Stepwise mutation of an 89-residue minibinder against the chaperone NapD

The target is the chaperone NapD from Rhodospirillales, possibly one domain of it.

Target sequence: MGPEDIGELHIASLLVQRDPGQAGMVRDGLAGVPGAELQIEEGAKAIVTVEGASAGDIAEALTRIQLLPGVMSAVMVFHHQEAGEPDGGAERGVP

Starting binder sequence: SSEILKLIRRVLRFFLSNENKEEFIKAVKEVIDALEKSDDPELKELAKILRELLKDLRENGDDKEDKEEALIKLAAFLAILFRLIRRNQ

The two are predicted to dock like this:
Amino acid sequence: MGPEDIGELHIASLLVQRDPGQAGMVRDGLAGVPGAELQIEEGAKAIVTVEGASAGDIAEALTRIQLLPGVMSAVMVFHHQEAGEPDGGAERGVP
Amino acid sequence: SSEILKLIRRVLRFFLSNENKEEFIKAVKEVIDALEKSDDPELKELAKILRELLKDLRENGDDKEDKEEALIKLAAFLAILFRLIRRNQ
């Protein structure tokens, strides 16, 4: 019943390890994971953020990333939760 | 603004390069200062989290494994911060 209009923002940061020679393959795979974004990579490590409307979305994205070809490991290092996006509830009052 | 985003991305590059941890920590402090000077209360709250993570790093000074974990948490949170700020741009 439309309760997700003011849904929460869940965002997590993952430390991903993969062979540097497979960086391109992993990057291509990440593009197919909704809410995932490669933030930076160097050598065998990459930092990836995932976002979603629920903790379940984060867990699903983590699992998909862990299973991507080329990924040796992916662990959630930090997670952050905010109240919903201000695009619908911002200070838009009209007197 | 884009200035804070540029600073955060540079700090993340310092972290991943693993060349100079003192420069990484100095750069994290610059991010904290920039966030605290913002008029945006959400950015100020995020600065508090970053400061707490930096404090944990200093208090774990002698244990190499705890220190490494604290550095990783700093970088992980900076990546989240980058995403959050860009989302509002």

Every structure and every binding outcome described here is computed, not measured, and whether any of these designs binds in reality is unknown.

The first step makes the double mutation A75S/A76E in helix 4 of the binder. In the starting design, which is the first baseline, A75 only grazes target I47. A76 lies against target V77, and its backbone hydrogen-bonds to target S13. Affinity class for A75S/A76E: compromised, by a large margin in the prediction. The model no longer places the binder reliably, so no new contacts can be read. A likely reason is that E76 brings a charge to a nonpolar patch, though the step does not separate it from S75. The baseline stays as it was.

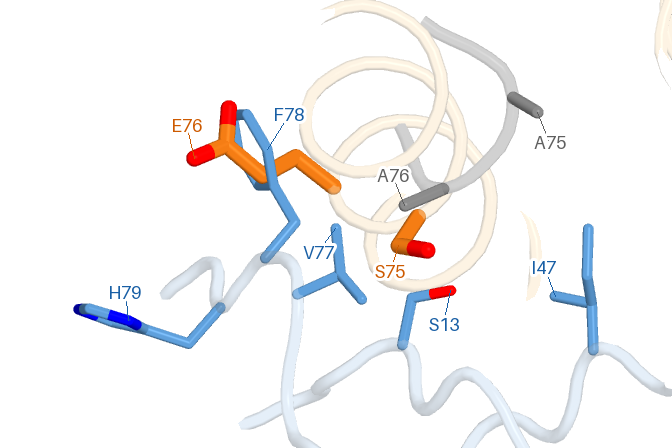
Close-up of A75S/A76E laid onto the earlier design's pose, with the old side chains gray, the new ones orange and target residues S13, I47, V77, F78 and H79 blue. Only one of the repeated predictions is pictured each time, with dashes for its possible hydrogen bonds; the text follows the consensus of the predictions, so the two can differ.

The next step is L46K, in helix 3. L46 has only slight contact with target H80. Consider L46K, which is predicted to improve binding by a large margin. K46 forms a salt bridge with target E82. Elsewhere, F77 now reaches H80 and R83 gains a hydrogen bond to the backbone of T49, while I80 loses its contact with F78. The probable reason is charge: a lysine suits the acidic E82 better than a leucine does. L46K is carried forward as the new baseline.

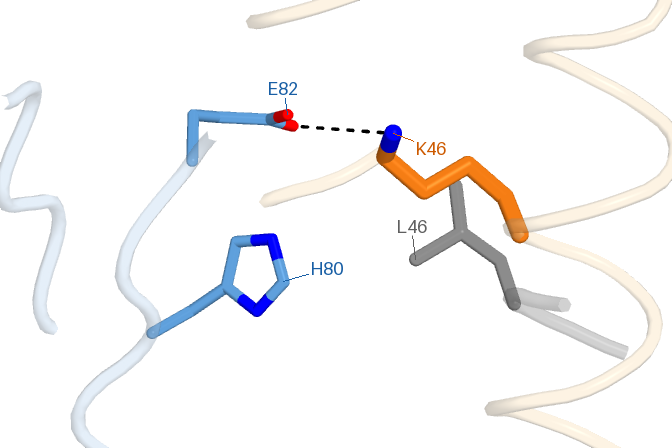
Close-up of L46K with target residues H80 and E82.

I80V follows, in helix 4. I80 sits against I11, A12, S13 and H80 on the target's strands. Binding-wise, the I80V variant is predicted to be strongly impaired. V80 keeps I11, A12 and H80 and touches F78, but leaves S13. The K46 salt bridge with E82 disappears, as do the contacts of L53 with F78 and of F77 with H80, while L84 gains H80. Valine is smaller than isoleucine, so it probably fills this nonpolar site less well. The baseline keeps I80.

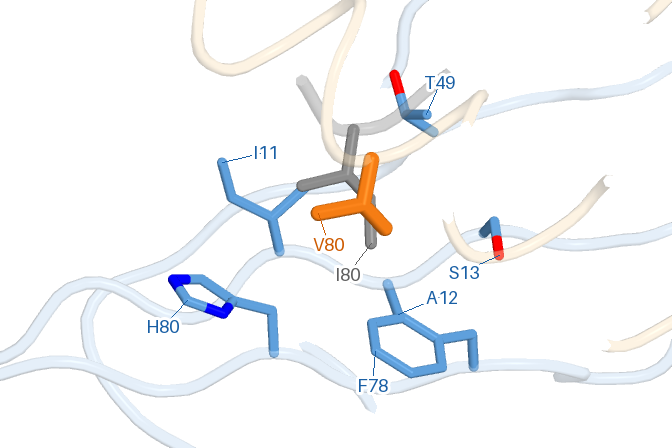
Close-up of I80V with target residues I11, A12, S13, T49, F78 and H80.

The next step pairs S17A, in the loop after helix 1, with A79Y in helix 4. S17 makes only marginal contact with target E42, and A79 rests against target Q39. Applied to this binder, S17A/A79Y is predicted to be strongly detrimental to binding the target. The variant has no dependable placement, so its contacts are unknown. Tyrosine is far larger than alanine and may not fit where A79 lies close to the target, but the two mutations are not tested apart. The baseline is retained.

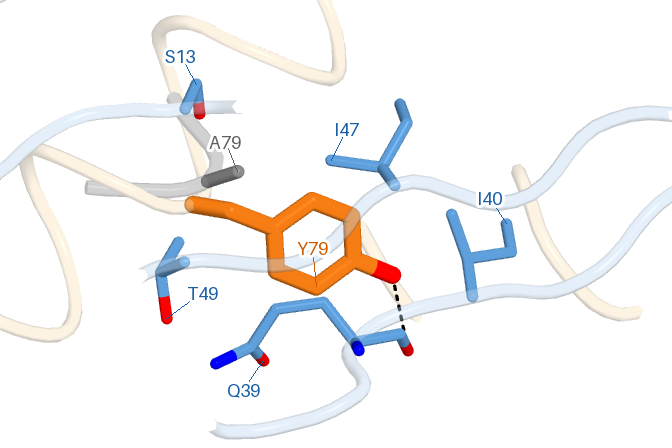
Close-up of A79Y with target residues S13, Q39, I40, I47 and T49.

L16F/R83Y changes one residue in helix 1 and one in helix 4. L16 lies against target I40, E41, E42 and I47. R83 forms salt bridges with E37 and E51 and hydrogen bonds to T49 and to the backbones of G35 and T49. Predicted affinity for the L16F/R83Y variant stays about the same. F16 keeps only E42, while Y83 touches I11 and hydrogen-bonds to E51. The K46 salt bridge is lost, and I72 exchanges V77 for L15 and K45. Y83's remaining polar link to E51 may offset part of the loss. The baseline does not change.

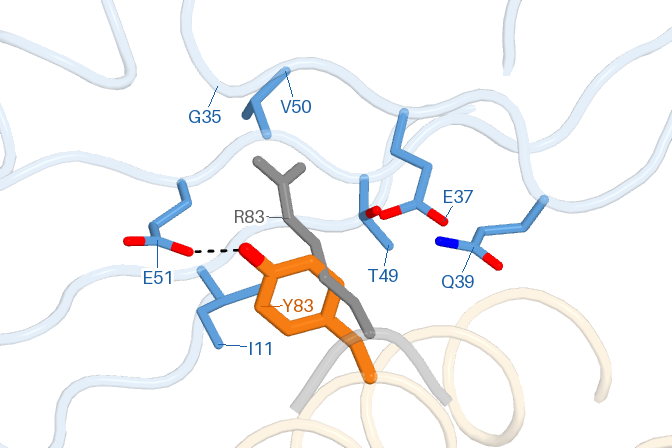
Close-up of R83Y with target residues I11, G35, E37, Q39, T49, V50 and E51.

A76K/R87K places two lysines in helix 4. A76 contacts target F78 and hydrogen-bonds through its backbone to S13; R87 holds a salt bridge with target E51. In the A76K/R87K variant, the predicted bond with the target is far weaker than in the baseline. Again the model finds no trustworthy pose. K76, like E76 earlier, would put a charge beside nonpolar target residues, which is a plausible cause, but the share owed to R87K is unknown. Both mutations are dropped.

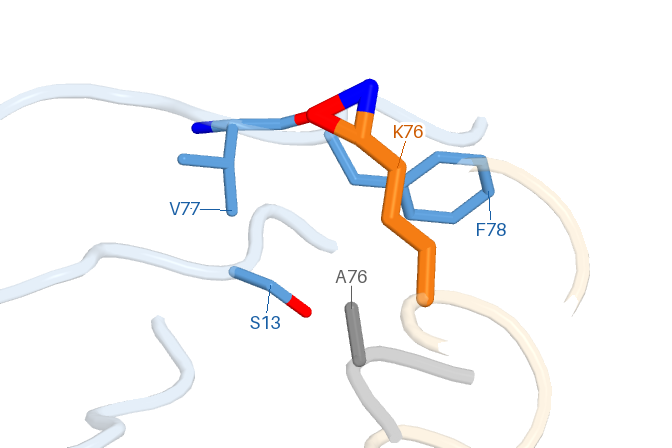
Close-up of A76K with target residues S13, V77 and F78.

L84Q is a single mutation near the end of helix 4, where L84 rests on target I11. Affinity class for L84Q: compromised, according to the prediction. Q84 has no lasting contact with the target. The K46 salt bridge with E82 goes too, along with L53 on F78 and F77 on H80. New contacts form between L16 and K45, I80 and F78, and F82 and Q39. Glutamine is polar and probably a poor partner for the nonpolar I11. L84 stays in the baseline.

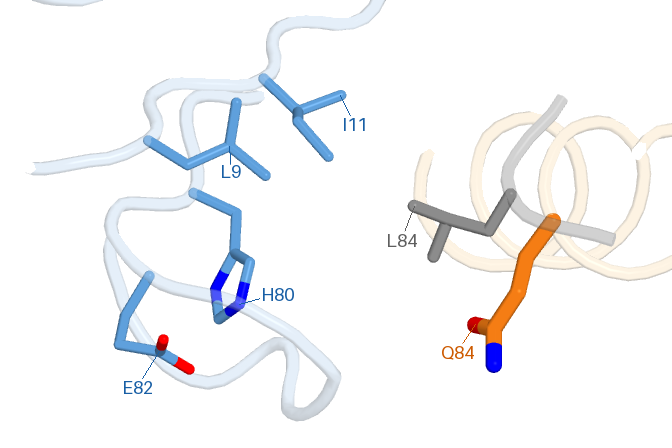
Close-up of L84Q with target residues L9, I11, H80 and E82.

K46H/I72Y alters helix 3 and helix 4 together. K46 holds the salt bridge with target E82, and I72 sits against V77. Consider K46H/I72Y, which is predicted to worsen binding. H46 merely brushes E82, and Y72 moves to L15. I80 gains F78, but F15 lets go of I47. Histidine carries less positive charge than lysine near neutral pH, which may explain the lost salt bridge; how much Y72 adds to the outcome cannot be told. The baseline remains in place.

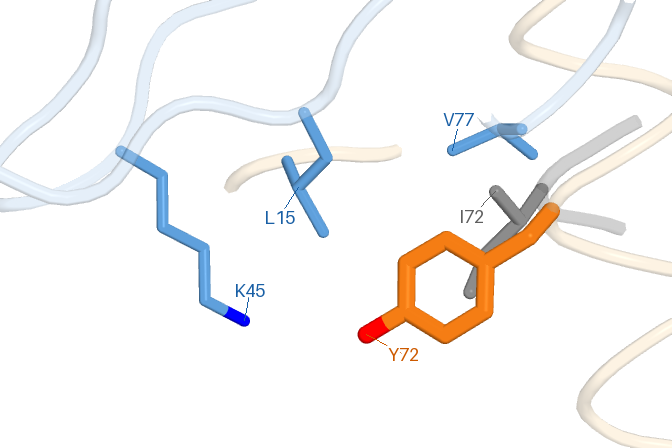
Close-up of I72Y with target residues L15, K45 and V77.

K73W/F77V concerns two helix 4 residues that share target F78; F77 also touches H80. Binding-wise, the K73W/F77V variant is predicted to be strongly impaired. W73 and V77 both still meet F78, but H80 is lost from position 77. K46 loses E82, L53 loses F78 and A79 loses Q39, while L12 gains I47, I80 gains F78 and F82 gains Q39. Valine is much smaller than phenylalanine and may leave part of the surface uncovered, though W73 could equally be at fault. Neither mutation is kept.

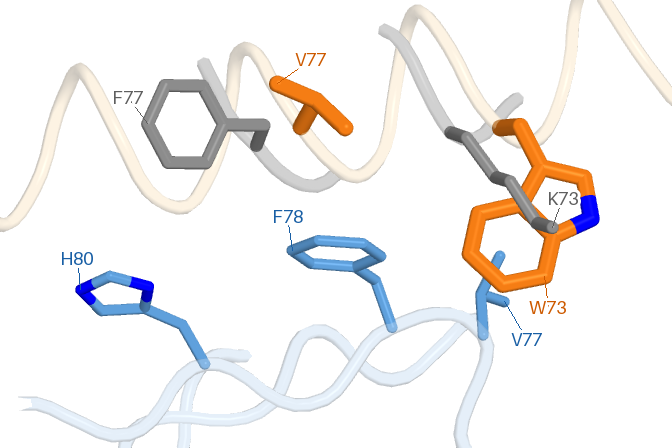
Close-up of K73W/F77V with target residues V77, F78 and H80.

The next step, I80L, returns to the helix 4 residue that touches I11, A12, S13 and H80. Applied to this binder, I80L is predicted to be beneficial for binding the target. L80 keeps I11, A12 and H80, leaves S13, and adds F78 and H79. K46 trades its salt bridge with E82 for a hydrogen bond to H80, E68 forms a salt bridge with target K45, I72 moves from V77 to L15, and F15 loses I47. Leucine matches isoleucine in size, so its different shape is the likelier reason. I80L joins L46K in the new baseline.

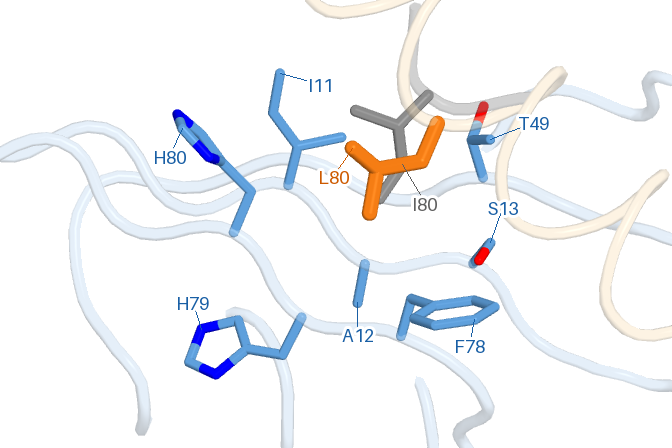
Close-up of I80L with target residues I11, A12, S13, T49, F78, H79 and H80.

A76T tests a small polar residue in helix 4. A76 lies against target I47, V77 and F78, with its backbone hydrogen-bonded to S13. Predicted affinity for the A76T variant goes down. Yet T76 keeps all of these contacts, including the backbone hydrogen bond, and adds S13 to the residues it touches, as does L80. The contact list therefore does not explain the loss; threonine's extra bulk in a close-fitting spot is one possibility. A76 is retained.

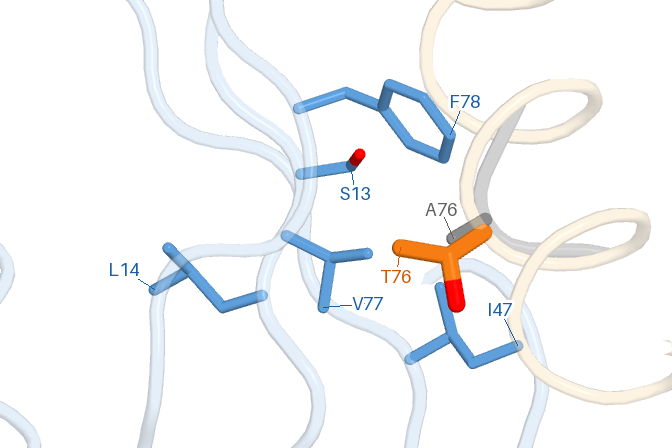
Close-up of A76T with target residues S13, L14, I47, V77 and F78.

L84F puts an aromatic ring where L84 touches target I11 and H80. In the L84F variant, the predicted bond with the target is far weaker than in the baseline. The whole binder shifts, and F84 ends up without a stable target contact. K46 loses its hydrogen bond to H80 and L53 loses F78. R13 gains I40 and a salt bridge with target E42, and L16 gains I47. Phenylalanine is probably too large for this site. The baseline keeps L84.

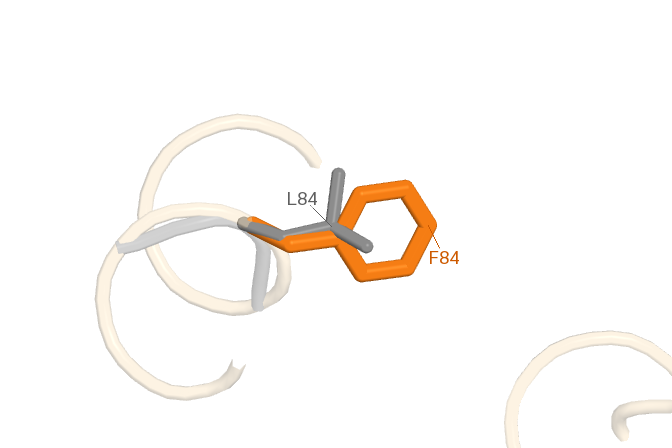
Close-up of L84F with the old binder laid onto the new pose, where no target residue is close enough to be drawn.

L16M is a mutation in helix 1, where L16 rests against target I40 and E41. Affinity class for L16M: essentially unaltered, as predicted. M16 touches I40, E41 and E42 only lightly. Methionine is nonpolar and close to leucine in size, which fits the small effect. The baseline retains L16.

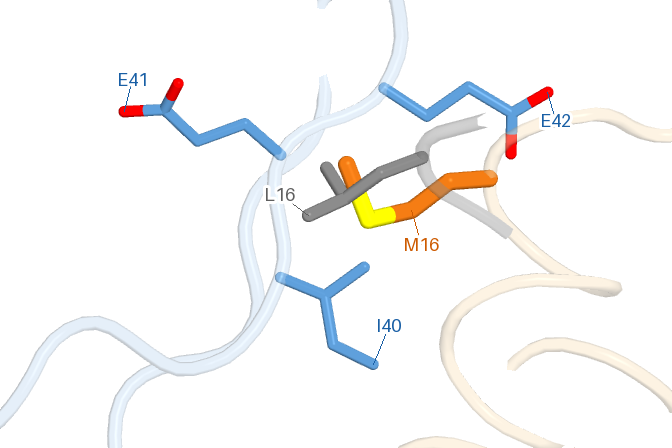
Close-up of L16M with target residues I40, E41 and E42.

F77M replaces the aromatic residue in helix 4 that lies on target F78. Consider F77M, which is predicted to leave binding about as it was. M77 still covers F78, and the binder's E42 no longer sits close to the like-charged target E82. A long nonpolar side chain apparently serves here without a ring. The baseline retains F77.

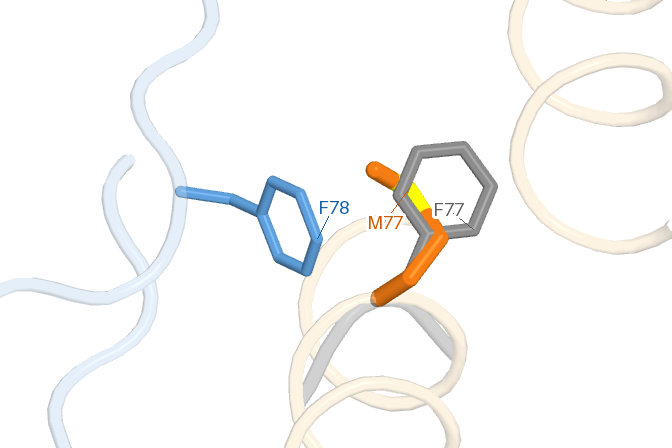
Close-up of F77M with target residue F78.

A79G/R87K makes two changes in helix 4. A79 sits on target Q39; R87 touches L9 and forms a salt bridge with E51. Binding-wise, the A79G/R87K variant is predicted to be strongly impaired. G79 barely meets Q39 and T49, whereas K87 keeps L9 and the salt bridge with E51. R83 loses its hydrogen bond to the backbone of T49. Glycine lacks a side chain and tends to loosen helices, which may contribute, but the pair is not separated. Neither change enters the baseline.

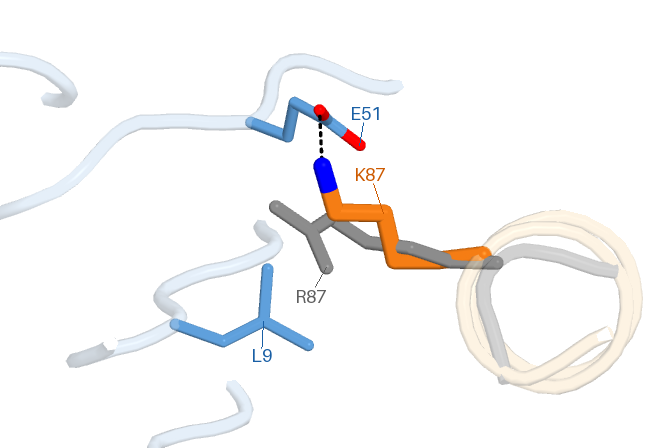
Close-up of R87K with target residues L9 and E51.

L84V trims the helix 4 residue that contacts target I11 and H80. Applied to this binder, L84V is predicted to be roughly neutral for binding the target. V84 preserves both contacts. N88 gains a hydrogen bond to E82, while L80 loses H79. Valine is smaller but still nonpolar, which probably suffices here. The baseline keeps L84.

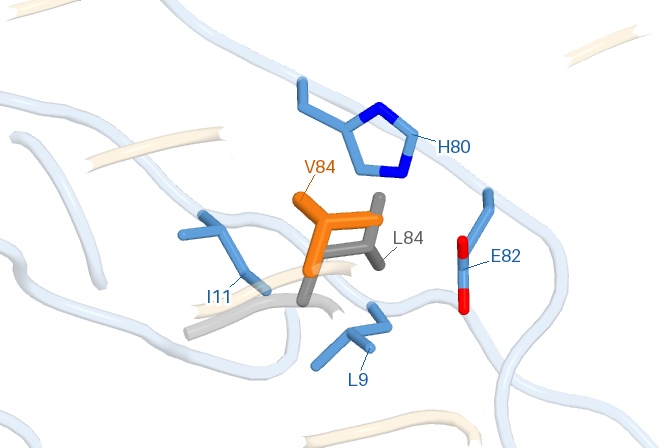
Close-up of L84V with target residues L9, I11, H80 and E82.

R13E/E42I changes helix 1 and helix 3. R13 has no lasting target contact, and the binder's E42 lies near target E82, a like charge. Predicted affinity for the R13E/E42I variant goes up. E13 skims I40, and I42 lightly touches H80 and E82. R9 gains hydrogen bonds to the side chain and backbone of Q39, and K46 now rests on H80. Removing the repulsion between the two glutamates is a likely benefit, but the step cannot divide the gain between its mutations. Both are carried forward into the new baseline.

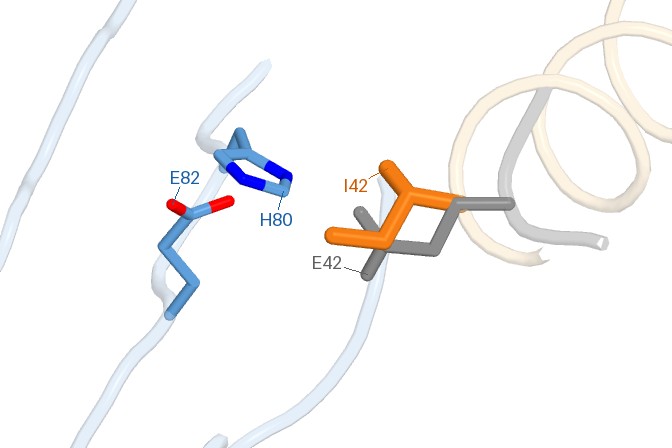
Close-up of E42I with target residues H80 and E82.

S17K/R83V combines a loop residue without a steady target contact and the helix 4 arginine that bonds to E37, E51, T49 and the backbone of G35. In the S17K/R83V variant, the predicted bond with the target is about as strong as in the baseline. K17 still finds no lasting partner, and V83 keeps only I11 and T49. L12 gains I40 and L16 gains E41. The contacts do not explain why losing so many polar links costs so little. The baseline is unchanged.

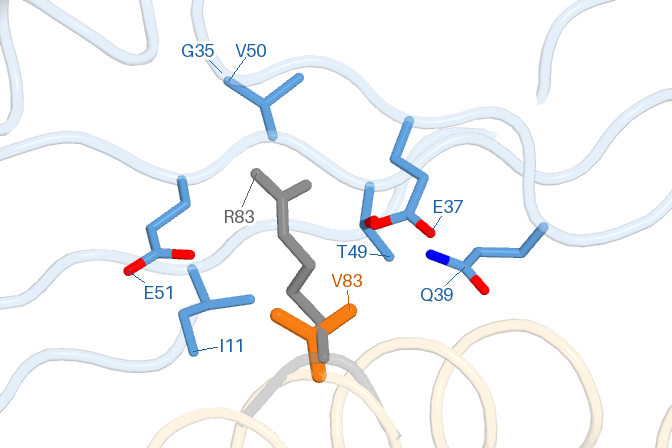
Close-up of R83V with target residues I11, G35, E37, Q39, T49, V50 and E51.

E23A lies in helix 2, where E23 has no steady contact with the target. Affinity class for E23A: close to unaltered in the prediction. A23 makes no steady contact either, which fits a position away from the interface. The baseline keeps E23.

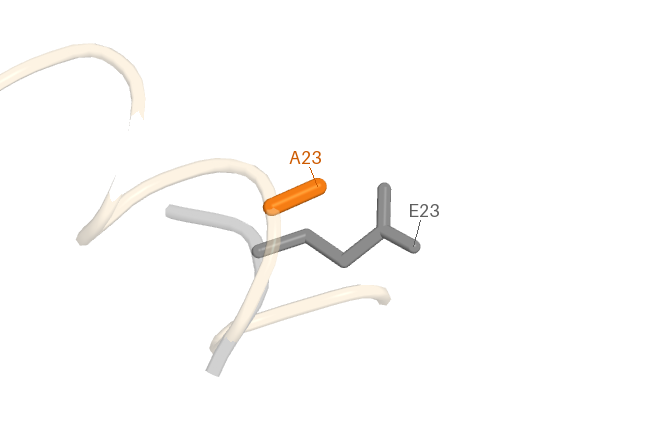
Close-up of E23A, where no target residue is close enough to be drawn.

The best design overall is therefore the baseline reached with R13E/E42I. It carries four mutations relative to the start, R13E, E42I, L46K and I80L, and is predicted to bind far more strongly than the starting design.

Final binder sequence: SSEILKLIRRVLEFFLSNENKEEFIKAVKEVIDALEKSDDPILKEKAKILRELLKDLRENGDDKEDKEEALIKLAAFLALLFRLIRRNQ

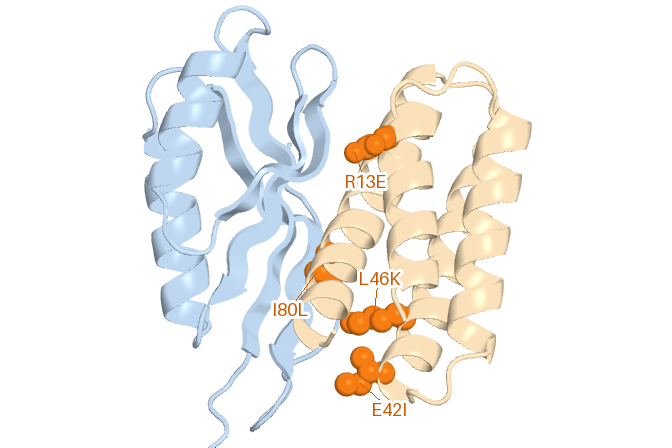
The whole final complex, with the target pale blue, the binder pale orange and the side chains that differ from the start shown as orange spheres.

The predictions favor a binder whose helix 4 covers the target's nonpolar strand residues closely. Position 80 matters most clearly: leucine is preferred to isoleucine against I11, A12, F78, H79 and H80, and valine is much worse. Position 84 calls for a nonpolar side chain of moderate size; leucine and valine are about equal, glutamine is worse and phenylalanine far worse. Position 76 favors alanine, since threonine alone weakens binding and both variants with a charge there fail badly, though each includes a second mutation. At 77, phenylalanine and methionine both cover F78; valine is tested only beside K73W, in a variant that does poorly.

Around the target's H80 and E82, a positive charge at position 46 is favored. Lysine there gives a large predicted gain, and its partner can be either E82 or H80. A negative charge at position 42 of the binder is best avoided near E82, although that lesson rests on a paired mutation. Position 79 seems to want alanine, as the variants with tyrosine and glycine both fail, again in company. Positions 16 and 83 look tolerant: methionine is accepted at 16, and the paired variants with phenylalanine at 16 or with tyrosine or valine at 83 hold their predicted affinity. R83's many polar contacts are thus no proof that it is essential. For R87, which pairs with E51, lysine appears only in failing pairs, so its own effect stays open.